Redesigning an antibody Fv against a Rieske domain-containing protein

We begin with an antibody Fv, a paired VH and VL, that sat across strands and loops of a Rieske domain-containing protein. Every structure and binding outcome here came from computation, and none was measured.

The target sequence: MGVRIAGKKDVPEGGCIAVDTPDGRAVALFNVAGQIYALDNTCPHAGGPLGEGYLEDKTVTCPWHGWSFDVTTGECQNNPDAAAQCLKTTVQGEDVLID

The starting design: VH: QVQLQQSGAELVKPGASVKLSCKASGYTSTSYWIYWVKQRPGQGLEWIGEIRMLNDKTNFNEKFKSKATLTVDKSSSTAYMQLSSLTSEDSAVYYCTRWPPHDYWGQGTLVTVSA VL: DIQMTQSPASLSVSVGETVTITCRASENIEDALAWYQQKQGKSPQLLVYAADFLADGVPSRFSGSGSGTQYSLKINSLQSEDFGSYYCQHNKGHVWTFGGGTKLEIK

Backbone model:
Amino acid sequence: MGVRIAGKKDVPEGGCIAVDTPDGRAVALFNVAGQIYALDNTCPHAGGPLGEGYLEDKTVTCPWHGWSFDVTTGECQNNPDAAAQCLKTTVQGEDVLID
Amino acid sequence: QVQLQQSGAELVKPGASVKLSCKASGYTSTSYWIYWVKQRPGQGLEWIGEIRMLNDKTNFNEKFKSKATLTVDKSSSTAYMQLSSLTSEDSAVYYCTRWPPHDYWGQGTLVTVSA
Amino acid sequence: DIQMTQSPASLSVSVGETVTITCRASENIEDALAWYQQKQGKSPQLLVYAADFLADGVPSRFSGSGSGTQYSLKINSLQSEDFGSYYCQHNKGHVWTFGGGTKLEIK
Repeated sequence: MGVRIAGKKDVPEGGCIAVDTPDGRAVALFNVAGQIYALDNTCPHAGGPLGEGYLEDKTVTCPWHGWSFDVTTGECQNNPDAAAQCLKTTVQGEDVLID
Repeated sequence: QVQLQQSGAELVKPGASVKLSCKASGYTSTSYWIYWVKQRPGQGLEWIGEIRMLNDKTNFNEKFKSKATLTVDKSSSTAYMQLSSLTSEDSAVYYCTRWPPHDYWGQGTLVTVSA
Repeated sequence: DIQMTQSPASLSVSVGETVTITCRASENIEDALAWYQQKQGKSPQLLVYAADFLADGVPSRFSGSGSGTQYSLKINSLQSEDFGSYYCQHNKGHVWTFGGGTKLEIK
């Protein structure tokens, strides 16, 4: 049973936001070509907020140190051994839900 | 290609307000932040604050919170900074800049506050 | 509130010399540190980000290093175009603080 963490309108196409779940998890949401993807908001480099980064296509760049990640896979461009943590979300109507 | 074009020099009286602009071109997304930086003549750099084009979210240096108001116009890709209650301490060059992923700076706007 | 202490404030050196500029943060900034160069009358330009990554187009004679609270910019074999002002800057937590600057002058 998922918990609503955002509305679809909060994440326009080509945009991204950071949200907190009711239980305190920080989640980054990304809209890539109408599809919602989610990462743990904490950049694996030094903890910067991925959801407040610069999204271009499927690549988000962290605003703190400029590391870049594929939001669909979590893969890092700067270090092949690093990855952002992917999270599963579901869109139900106008709601973005997370387990 | 990517450019930040700032408005022209301003000569203003003490107590007045001024509104500076920073037009961004060459971007494909609105998820970027525009940062504002002050530099008095012969002095170092001071961060004023930042605004995100996507959602108008702002963060400020506490020193400038009552001095500066940041806004954006998404349709023209333009960020604005209004400086209020001007004094001689506000005479400076003001830069807009953008990061990440690339370092882009506007050319600066000279503001001169003169009685 | 993270304070940045940059040293030296000025330095007079000759072309071909090697220079180190230092920046100390009042708390651990986890490599959220950048270095900028500013020529007189020009906008600042980024040299180094994330403590030790060179920005695009920056000559390899520039290098950044450090971690935690202590960071350095090193310029090997100075060129005439390297004279100007240098600033460190942290950007942890959506707050930017610049160091006081280092003016690098020809001797």

Numbering runs sequentially along each chain, not by an antibody scheme. Binder residues are marked VH or VL.

On the VH side, CDR-H1 lay against target Tyr54, and CDR-H3 reached target Thr61, Pro63 and Gly66. VH Arg52 made hydrogen bonds to the target backbone at Cys16, Gly51 and Gly53, while VH Trp33 and VH Lys57 met target Glu52. The VL loops gathered around the target stretch from Pro63 to Trp67.

1. Together, VH Leu54 to Tyr and VL Gly93 to Asp were predicted to be highly unfavorable for binding. In CDR-H2, the leucine had rested on target Pro12, and the tyrosine extended that contact to Gly15, Cys16 and Ile17. In CDR-L3, the aspartate pressed against target Trp64, which the glycine had only grazed. The added contacts did not explain the loss, although a crowded ring or a partly buried charge might have. The starting design stayed.

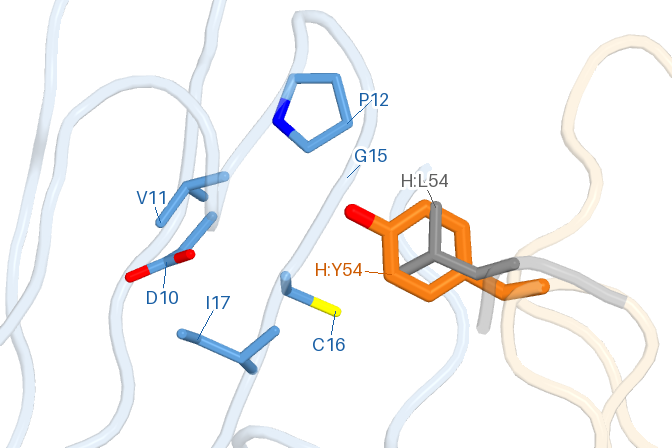
VH Leu54 to Tyr near target Pro12, Gly15, Cys16 and Ile17, with the old side chain gray, the new one orange and target residues blue. The close-ups each come from a single predicted structure, whose polar contacts are dashed; some don't hold up in repeat predictions, and the text doesn't count them.

2. With VH Ser31 to Thr in place, the binder was expected to bind better, and the change was carried forward. This CDR-H1 position kept its hydrogen bond to the backbone of target Leu55, while its packing moved from target Tyr54 to Gly15 and Cys16. Threonine adds a methyl group while retaining a hydroxyl, which may have given a closer fit against that strand. Elsewhere, VH Arg98 gained contact with target Tyr54, and VH Ser29 lost its hydrogen bond to target Gly14.

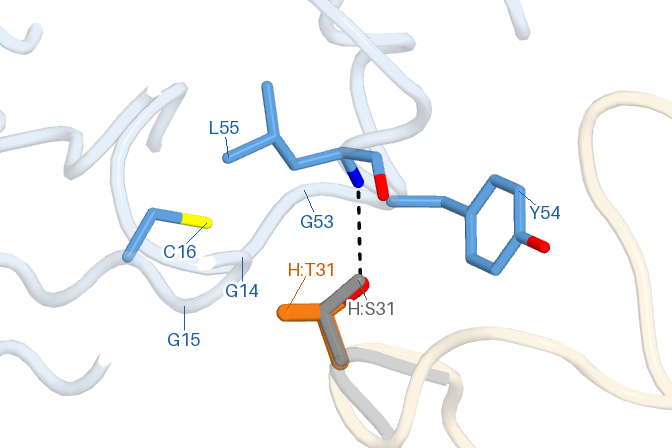
VH Ser31 to Thr, with target Gly15, Cys16, Tyr54 and Leu55.

3. The candidate bearing VL Gly93 to Ser was predicted to perform like the best design so far. Both residues only brushed target Trp64, so the small hydroxyl side chain apparently found nothing useful to do in CDR-L3. The glycine was retained.

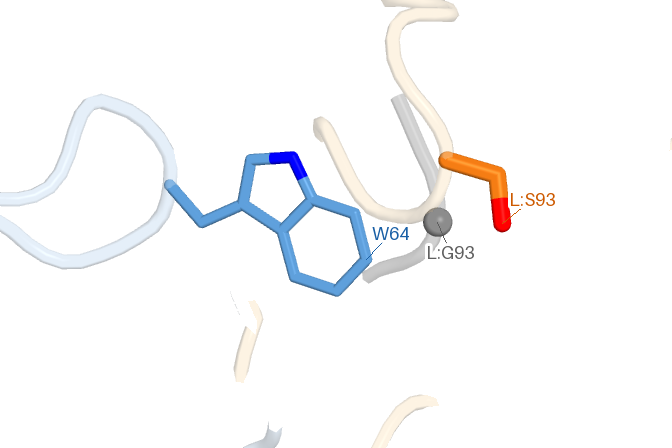
VL Gly93 to Ser beside target Trp64.

4. The candidate with VH Arg52 to Lys and VL Asn91 to Phe showed a large loss in computed affinity and was dropped. The CDR-H2 arginine had bonded to the target backbone and leaned on target Glu52. The CDR-L3 asparagine had touched target Trp64 and bonded to its backbone. The new complex could not be placed reliably, so its contacts were unknown. Lysine lacks arginine's broad array of hydrogen bond donors, and phenylalanine may have been too bulky, but neither change could be blamed alone.

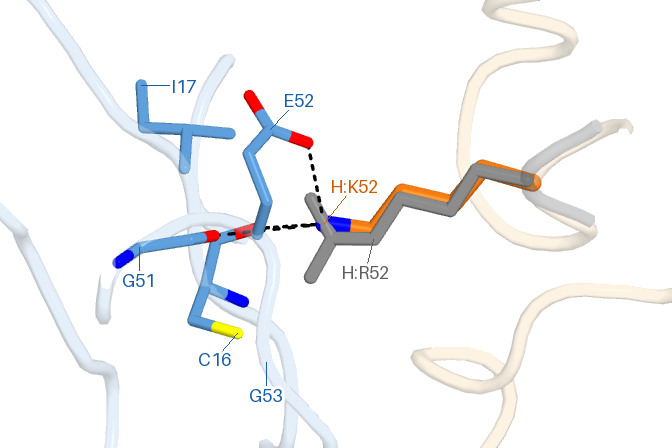
VH Arg52 to Lys, with target Cys16, Gly51, Glu52 and Gly53.

5. For VL Phe53 to Asn, the prediction was essentially no effect on binding. In the best design so far, this CDR-L2 ring lay against target Asn78, whereas its replacement made no lasting contact. The ring's contact therefore seemed to contribute little, and the change was not adopted.

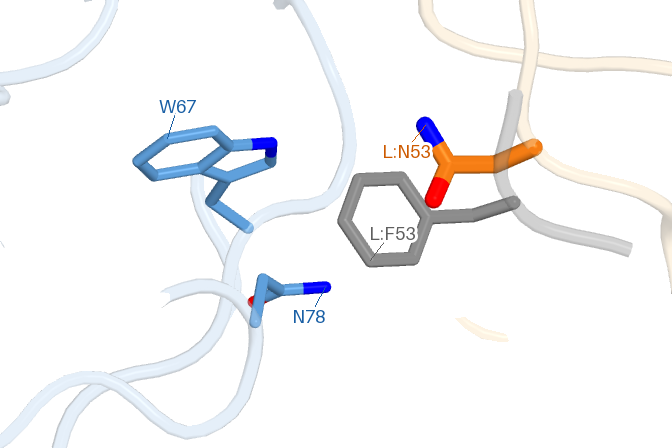
VL Phe53 to Asn near target Trp67 and Asn78.

6. Built from the best design so far, the VH Tyr35 to Arg candidate was the stronger predicted binder, and it was kept. The CDR-H1 tyrosine had scarcely reached target Pro63, but the arginine formed a hydrogen bond to that residue's backbone. A proline backbone offers a carbonyl oxygen as an acceptor, which probably suited a long, flexible donor.

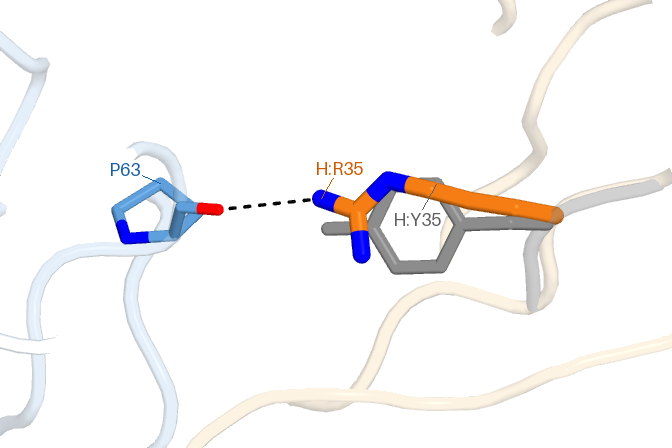
VH Tyr35 to Arg beside target Pro63.

7. The pairing of VH Tyr32 to Met and VL Asn91 to Val was favorable for modelled binding, and both changes were carried forward. In CDR-H1, methionine took over the packing against target Tyr54. In CDR-L3, the asparagine was by now bonded through its own backbone to target His65. Valine preserved that bond and added contact with target Trp64. VH Trp99 and VL His94 also gained contact with that ring, while VH Pro100 lost touch with target Gly66. Closer enclosure of the target tryptophan may have helped, but the two changes were not tested separately.

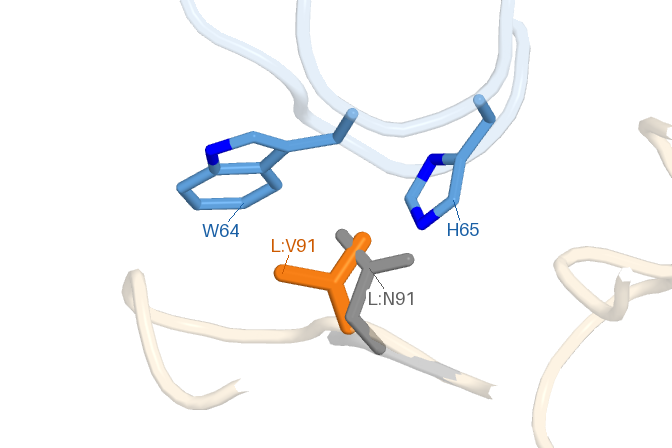
VL Asn91 to Val, with target Trp64 and His65.

8. With VH Thr28 to Asn in place, the binder was expected to bind about as well as before. Either side chain only skimmed target Tyr54 from CDR-H1. Neighbouring VH Ser29 picked up a hydrogen bond to the backbone of target Leu55, without evident benefit, and the threonine stayed.

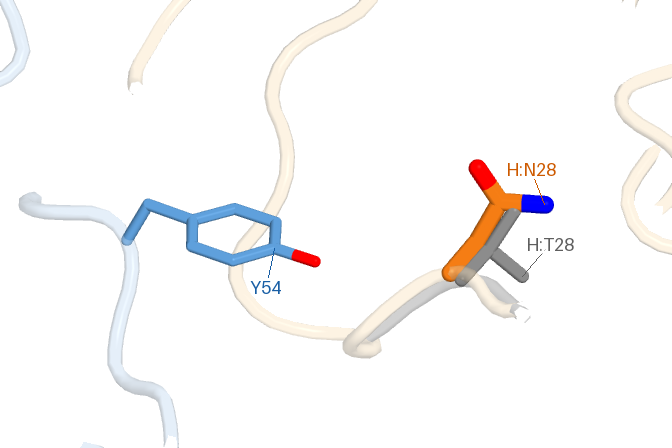
VH Thr28 to Asn beside target Tyr54.

9. The candidate bearing VH Tyr27 to Arg roughly matched the best design so far in predicted binding. The CDR-H1 tyrosine had made glancing contact with target Tyr54 and Glu56, and the arginine formed a salt bridge with that glutamate. Charged groups give up interactions with water when they pair, which may have cancelled any gain. The change was set aside.

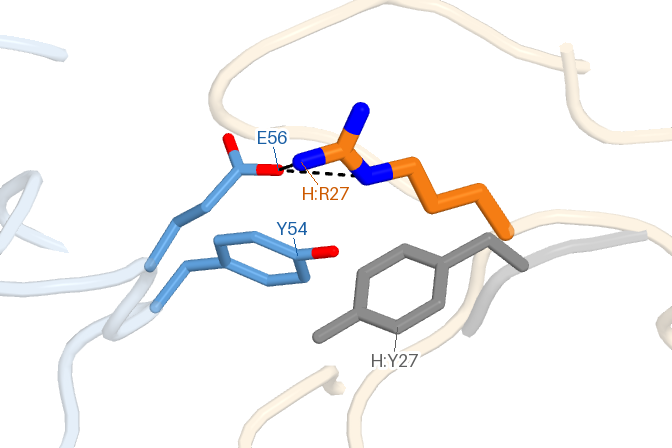
VH Tyr27 to Arg near target Tyr54 and Glu56.

10. Modelled against the target, VL Lys92 to His gave no appreciable change in affinity. The histidine settled against target Trp64, which the CDR-L3 lysine had hardly touched. This extra ring contact apparently added little, so the lysine remained.

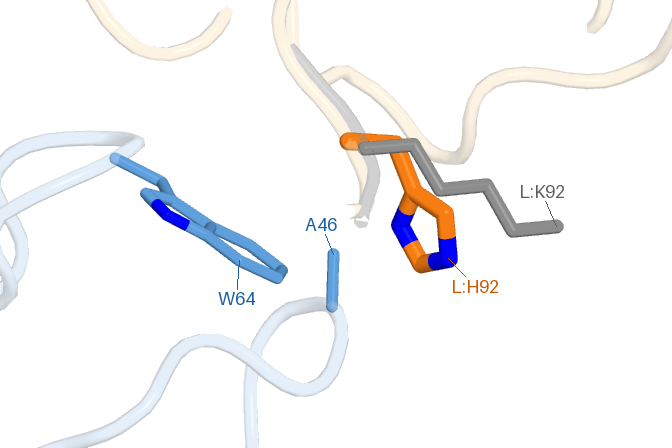
VL Lys92 to His, with target Ala46 and Trp64.

11. For VL Ala32 to Ser, the prediction left binding about where it was. Both small side chains sat against target His65 from CDR-L1, and the hydroxyl gained no hydrogen bond to the target. The position seemed to tolerate either residue, and the alanine was kept.

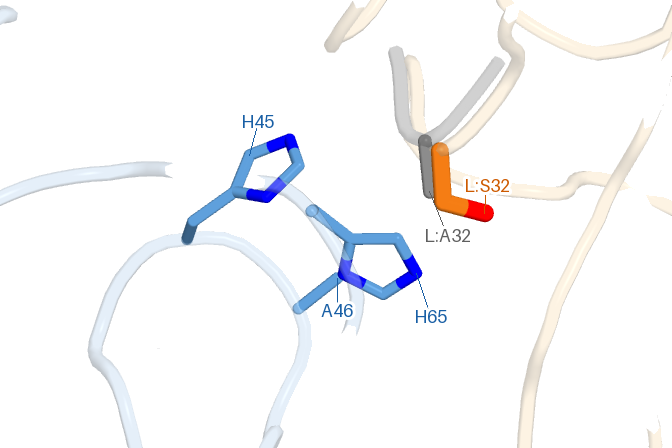
VL Ala32 to Ser near target His45, Ala46 and His65.

12. The candidate combining VH Leu54 to Arg and VH Pro100 to Leu was a much weaker predicted binder than the best design so far. In CDR-H2, arginine exchanged faint contacts with target Pro12, Cys16 and Ile17 for a hydrogen bond to the backbone of target Asp10. In CDR-H3, the proline had rested on target Thr61 and Pro63, but leucine met target Gly66 instead. Although new bonds appeared elsewhere, VH Arg35 lost its bond to target Pro63, VH Arg52 its bond to target Cys16, and VH Trp33 its packing against target Glu52. This suggested a broad shift in the fit, and both changes were discarded.

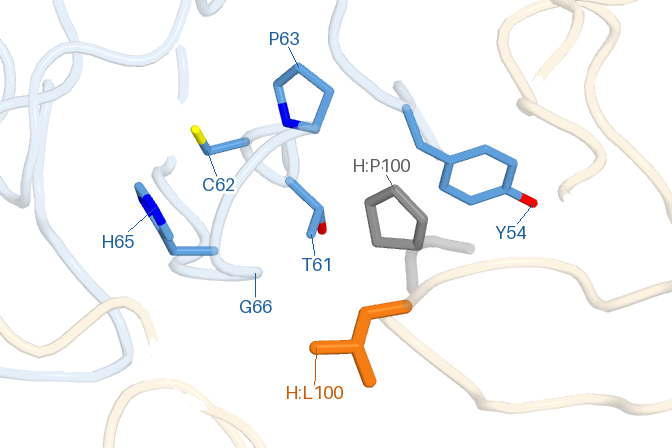
VH Pro100 to Leu, with target Thr61, Pro63 and Gly66.

13. Together, VH Thr31 to Ser and VL Lys92 to Ile were unfavorable for predicted binding, and neither was kept. Serine held the hydrogen bond to target Leu55 but gave up the packing against target Gly15 and Cys16. Isoleucine, like lysine, only grazed target Trp64. The return to serine was the likelier cause, since the opposite change had helped on its own in candidate 2.

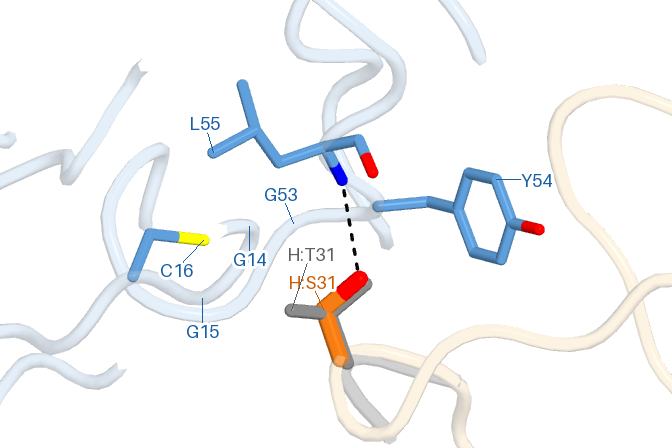
VH Thr31 to Ser, with target Gly15, Cys16 and Leu55.

14. With VH Trp99 to Phe in place, the binder was expected to bind less well. The CDR-H3 tryptophan had spanned target Trp64, His65 and Gly66, while phenylalanine reached only the glycine. VH Arg98 also lost contact with target Tyr54, although VH Ser29 gained a hydrogen bond to target Leu55. The smaller ring probably covered too little of the target loop, and the tryptophan stayed.

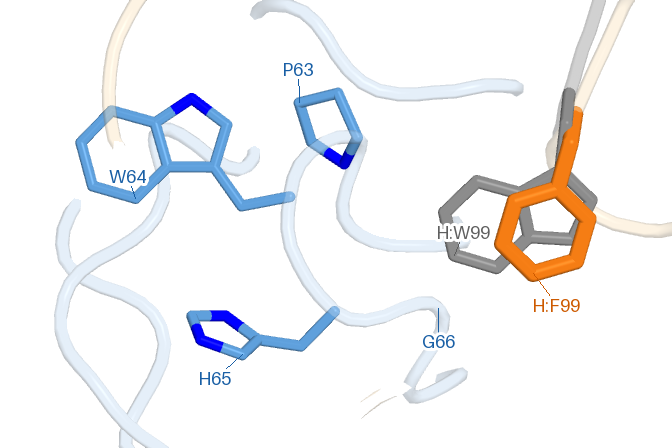
VH Trp99 to Phe beside target Pro63, Trp64, His65 and Gly66.

15. The candidate bearing VH Ser29 to Trp and VH Pro100 to Ile fell far short of the best design so far in predicted binding. The serine had lain against target Tyr54, but tryptophan found no stable partner. Isoleucine kept the proline's contact with target Thr61 and traded target Pro63 for Gly66. VH Arg35 again lost its bond to target Pro63, while VH Trp99 and VH Pro101 lost contact with target Gly66 and Tyr54, respectively. CDR-H3 appeared disturbed, though either change could have contributed, and neither was retained.

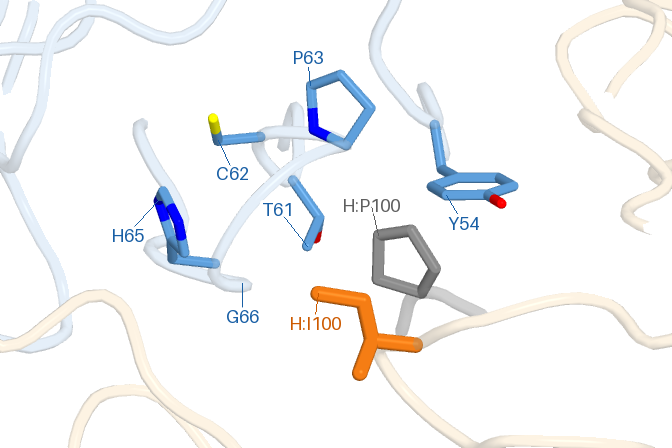
VH Pro100 to Ile, with target Tyr54, Thr61, Pro63 and Gly66.

16. Modelled together, VH Ser29 to Asp and VL Asp31 to Asn gave a loss in affinity and were dropped. The serine's packing against target Tyr54 gave way to marginal contacts with target Tyr54 and Leu55. In CDR-L1, both old and new residues only brushed target His45. A carboxylate may have been a poor fit beside the target tyrosine, but an effect of removing the VL charge could not be excluded.

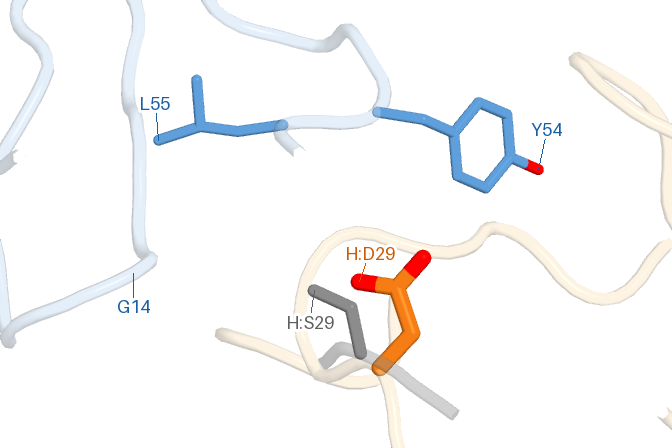
VH Ser29 to Asp near target Gly14, Tyr54 and Leu55.

17. For VH Thr28 to Asn combined with VL Gly93 to Glu, the prediction was little or no effect on binding. Before and after, the VH position only skimmed target Tyr54, as the VL position did target Trp64. VH Ser29 gained the same bond to target Leu55 as in candidate 8. Both changed positions seemed peripheral, and the best design so far stood. Tolerance of glutamate also suggested that negative charge at VL position 93 was not enough to explain candidate 1.

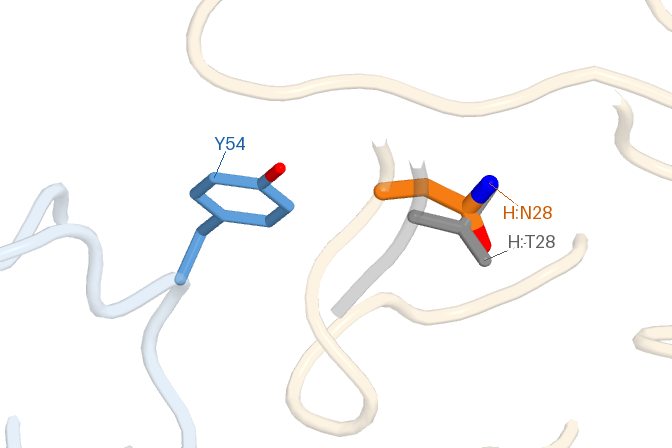
VH Thr28 to Asn, shown with target Tyr54.

18. Built from the best design so far, the VH Pro100 to Val candidate was by far the weaker predicted binder, and it was not kept. Valine held the contact with target Thr61 but lost target Pro63, which VH Trp99 now touched. This time the proline was replaced alone, so the loss could be traced to it. Its ring probably both shaped CDR-H3 and fitted against target Pro63, a contact that leucine and isoleucine had also missed.

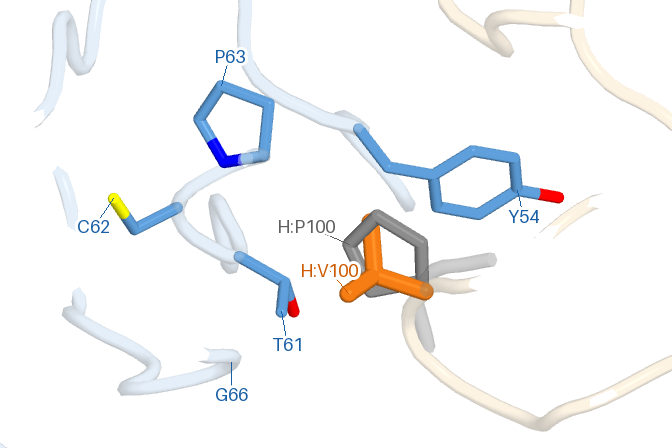
VH Pro100 to Val, with target Thr61, Pro63 and Gly66.

The overall best was candidate 7, which carried VH Ser31 to Thr, VH Tyr32 to Met, VH Tyr35 to Arg and VL Asn91 to Val. It was predicted to bind far better than the starting design, and its interface was modelled with confidence.

The final design: VH: QVQLQQSGAELVKPGASVKLSCKASGYTSTTMWIRWVKQRPGQGLEWIGEIRMLNDKTNFNEKFKSKATLTVDKSSSTAYMQLSSLTSEDSAVYYCTRWPPHDYWGQGTLVTVSA VL: DIQMTQSPASLSVSVGETVTITCRASENIEDALAWYQQKQGKSPQLLVYAADFLADGVPSRFSGSGSGTQYSLKINSLQSEDFGSYYCQHVKGHVWTFGGGTKLEIK

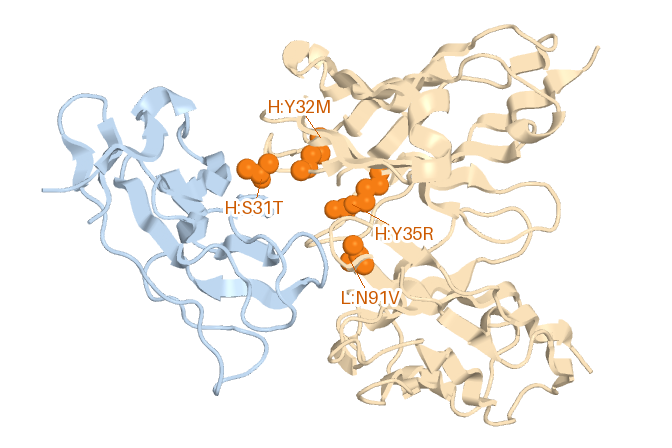
The whole final complex, with the target pale blue, the binder pale orange and the side chains that differ from the start as orange spheres.

So what did this target want from a binder? Around its segment from Thr61 to Gly66, the predictions favored a rigid proline at VH 100, a broad tryptophan ring at VH 99, and an arginine at VH 35 donating a hydrogen bond to the backbone of target Pro63. Along the strands, they favored threonine at VH 31, which combined packing with a hydrogen bond. Nonpolar side chains at VH 32 and VL 91, methionine against target Tyr54 and valine against target Trp64, were favored as a pair.

VH Trp33, VH Arg52 and VH Lys57 held the region around target Glu52 through packing, hydrogen bonds and a salt bridge, though none was tested alone. VH positions 27 and 28 and VL positions 32, 53, 92 and 93 each accepted a substitution with little predicted effect, even where it added a contact.

The predictions argued most clearly against replacing VH Pro100 with a branched aliphatic residue or shrinking VH Trp99. With less certainty, because those changes came in pairs, they also argued against lysine at VH 52, phenylalanine at VL 91, larger residues at VH 54, and bulk or negative charge at VH 29. Overall, they favored a close fit around target Tyr54, Pro63 and Trp64, with hydrogen bond donors placed to reach the target's backbone.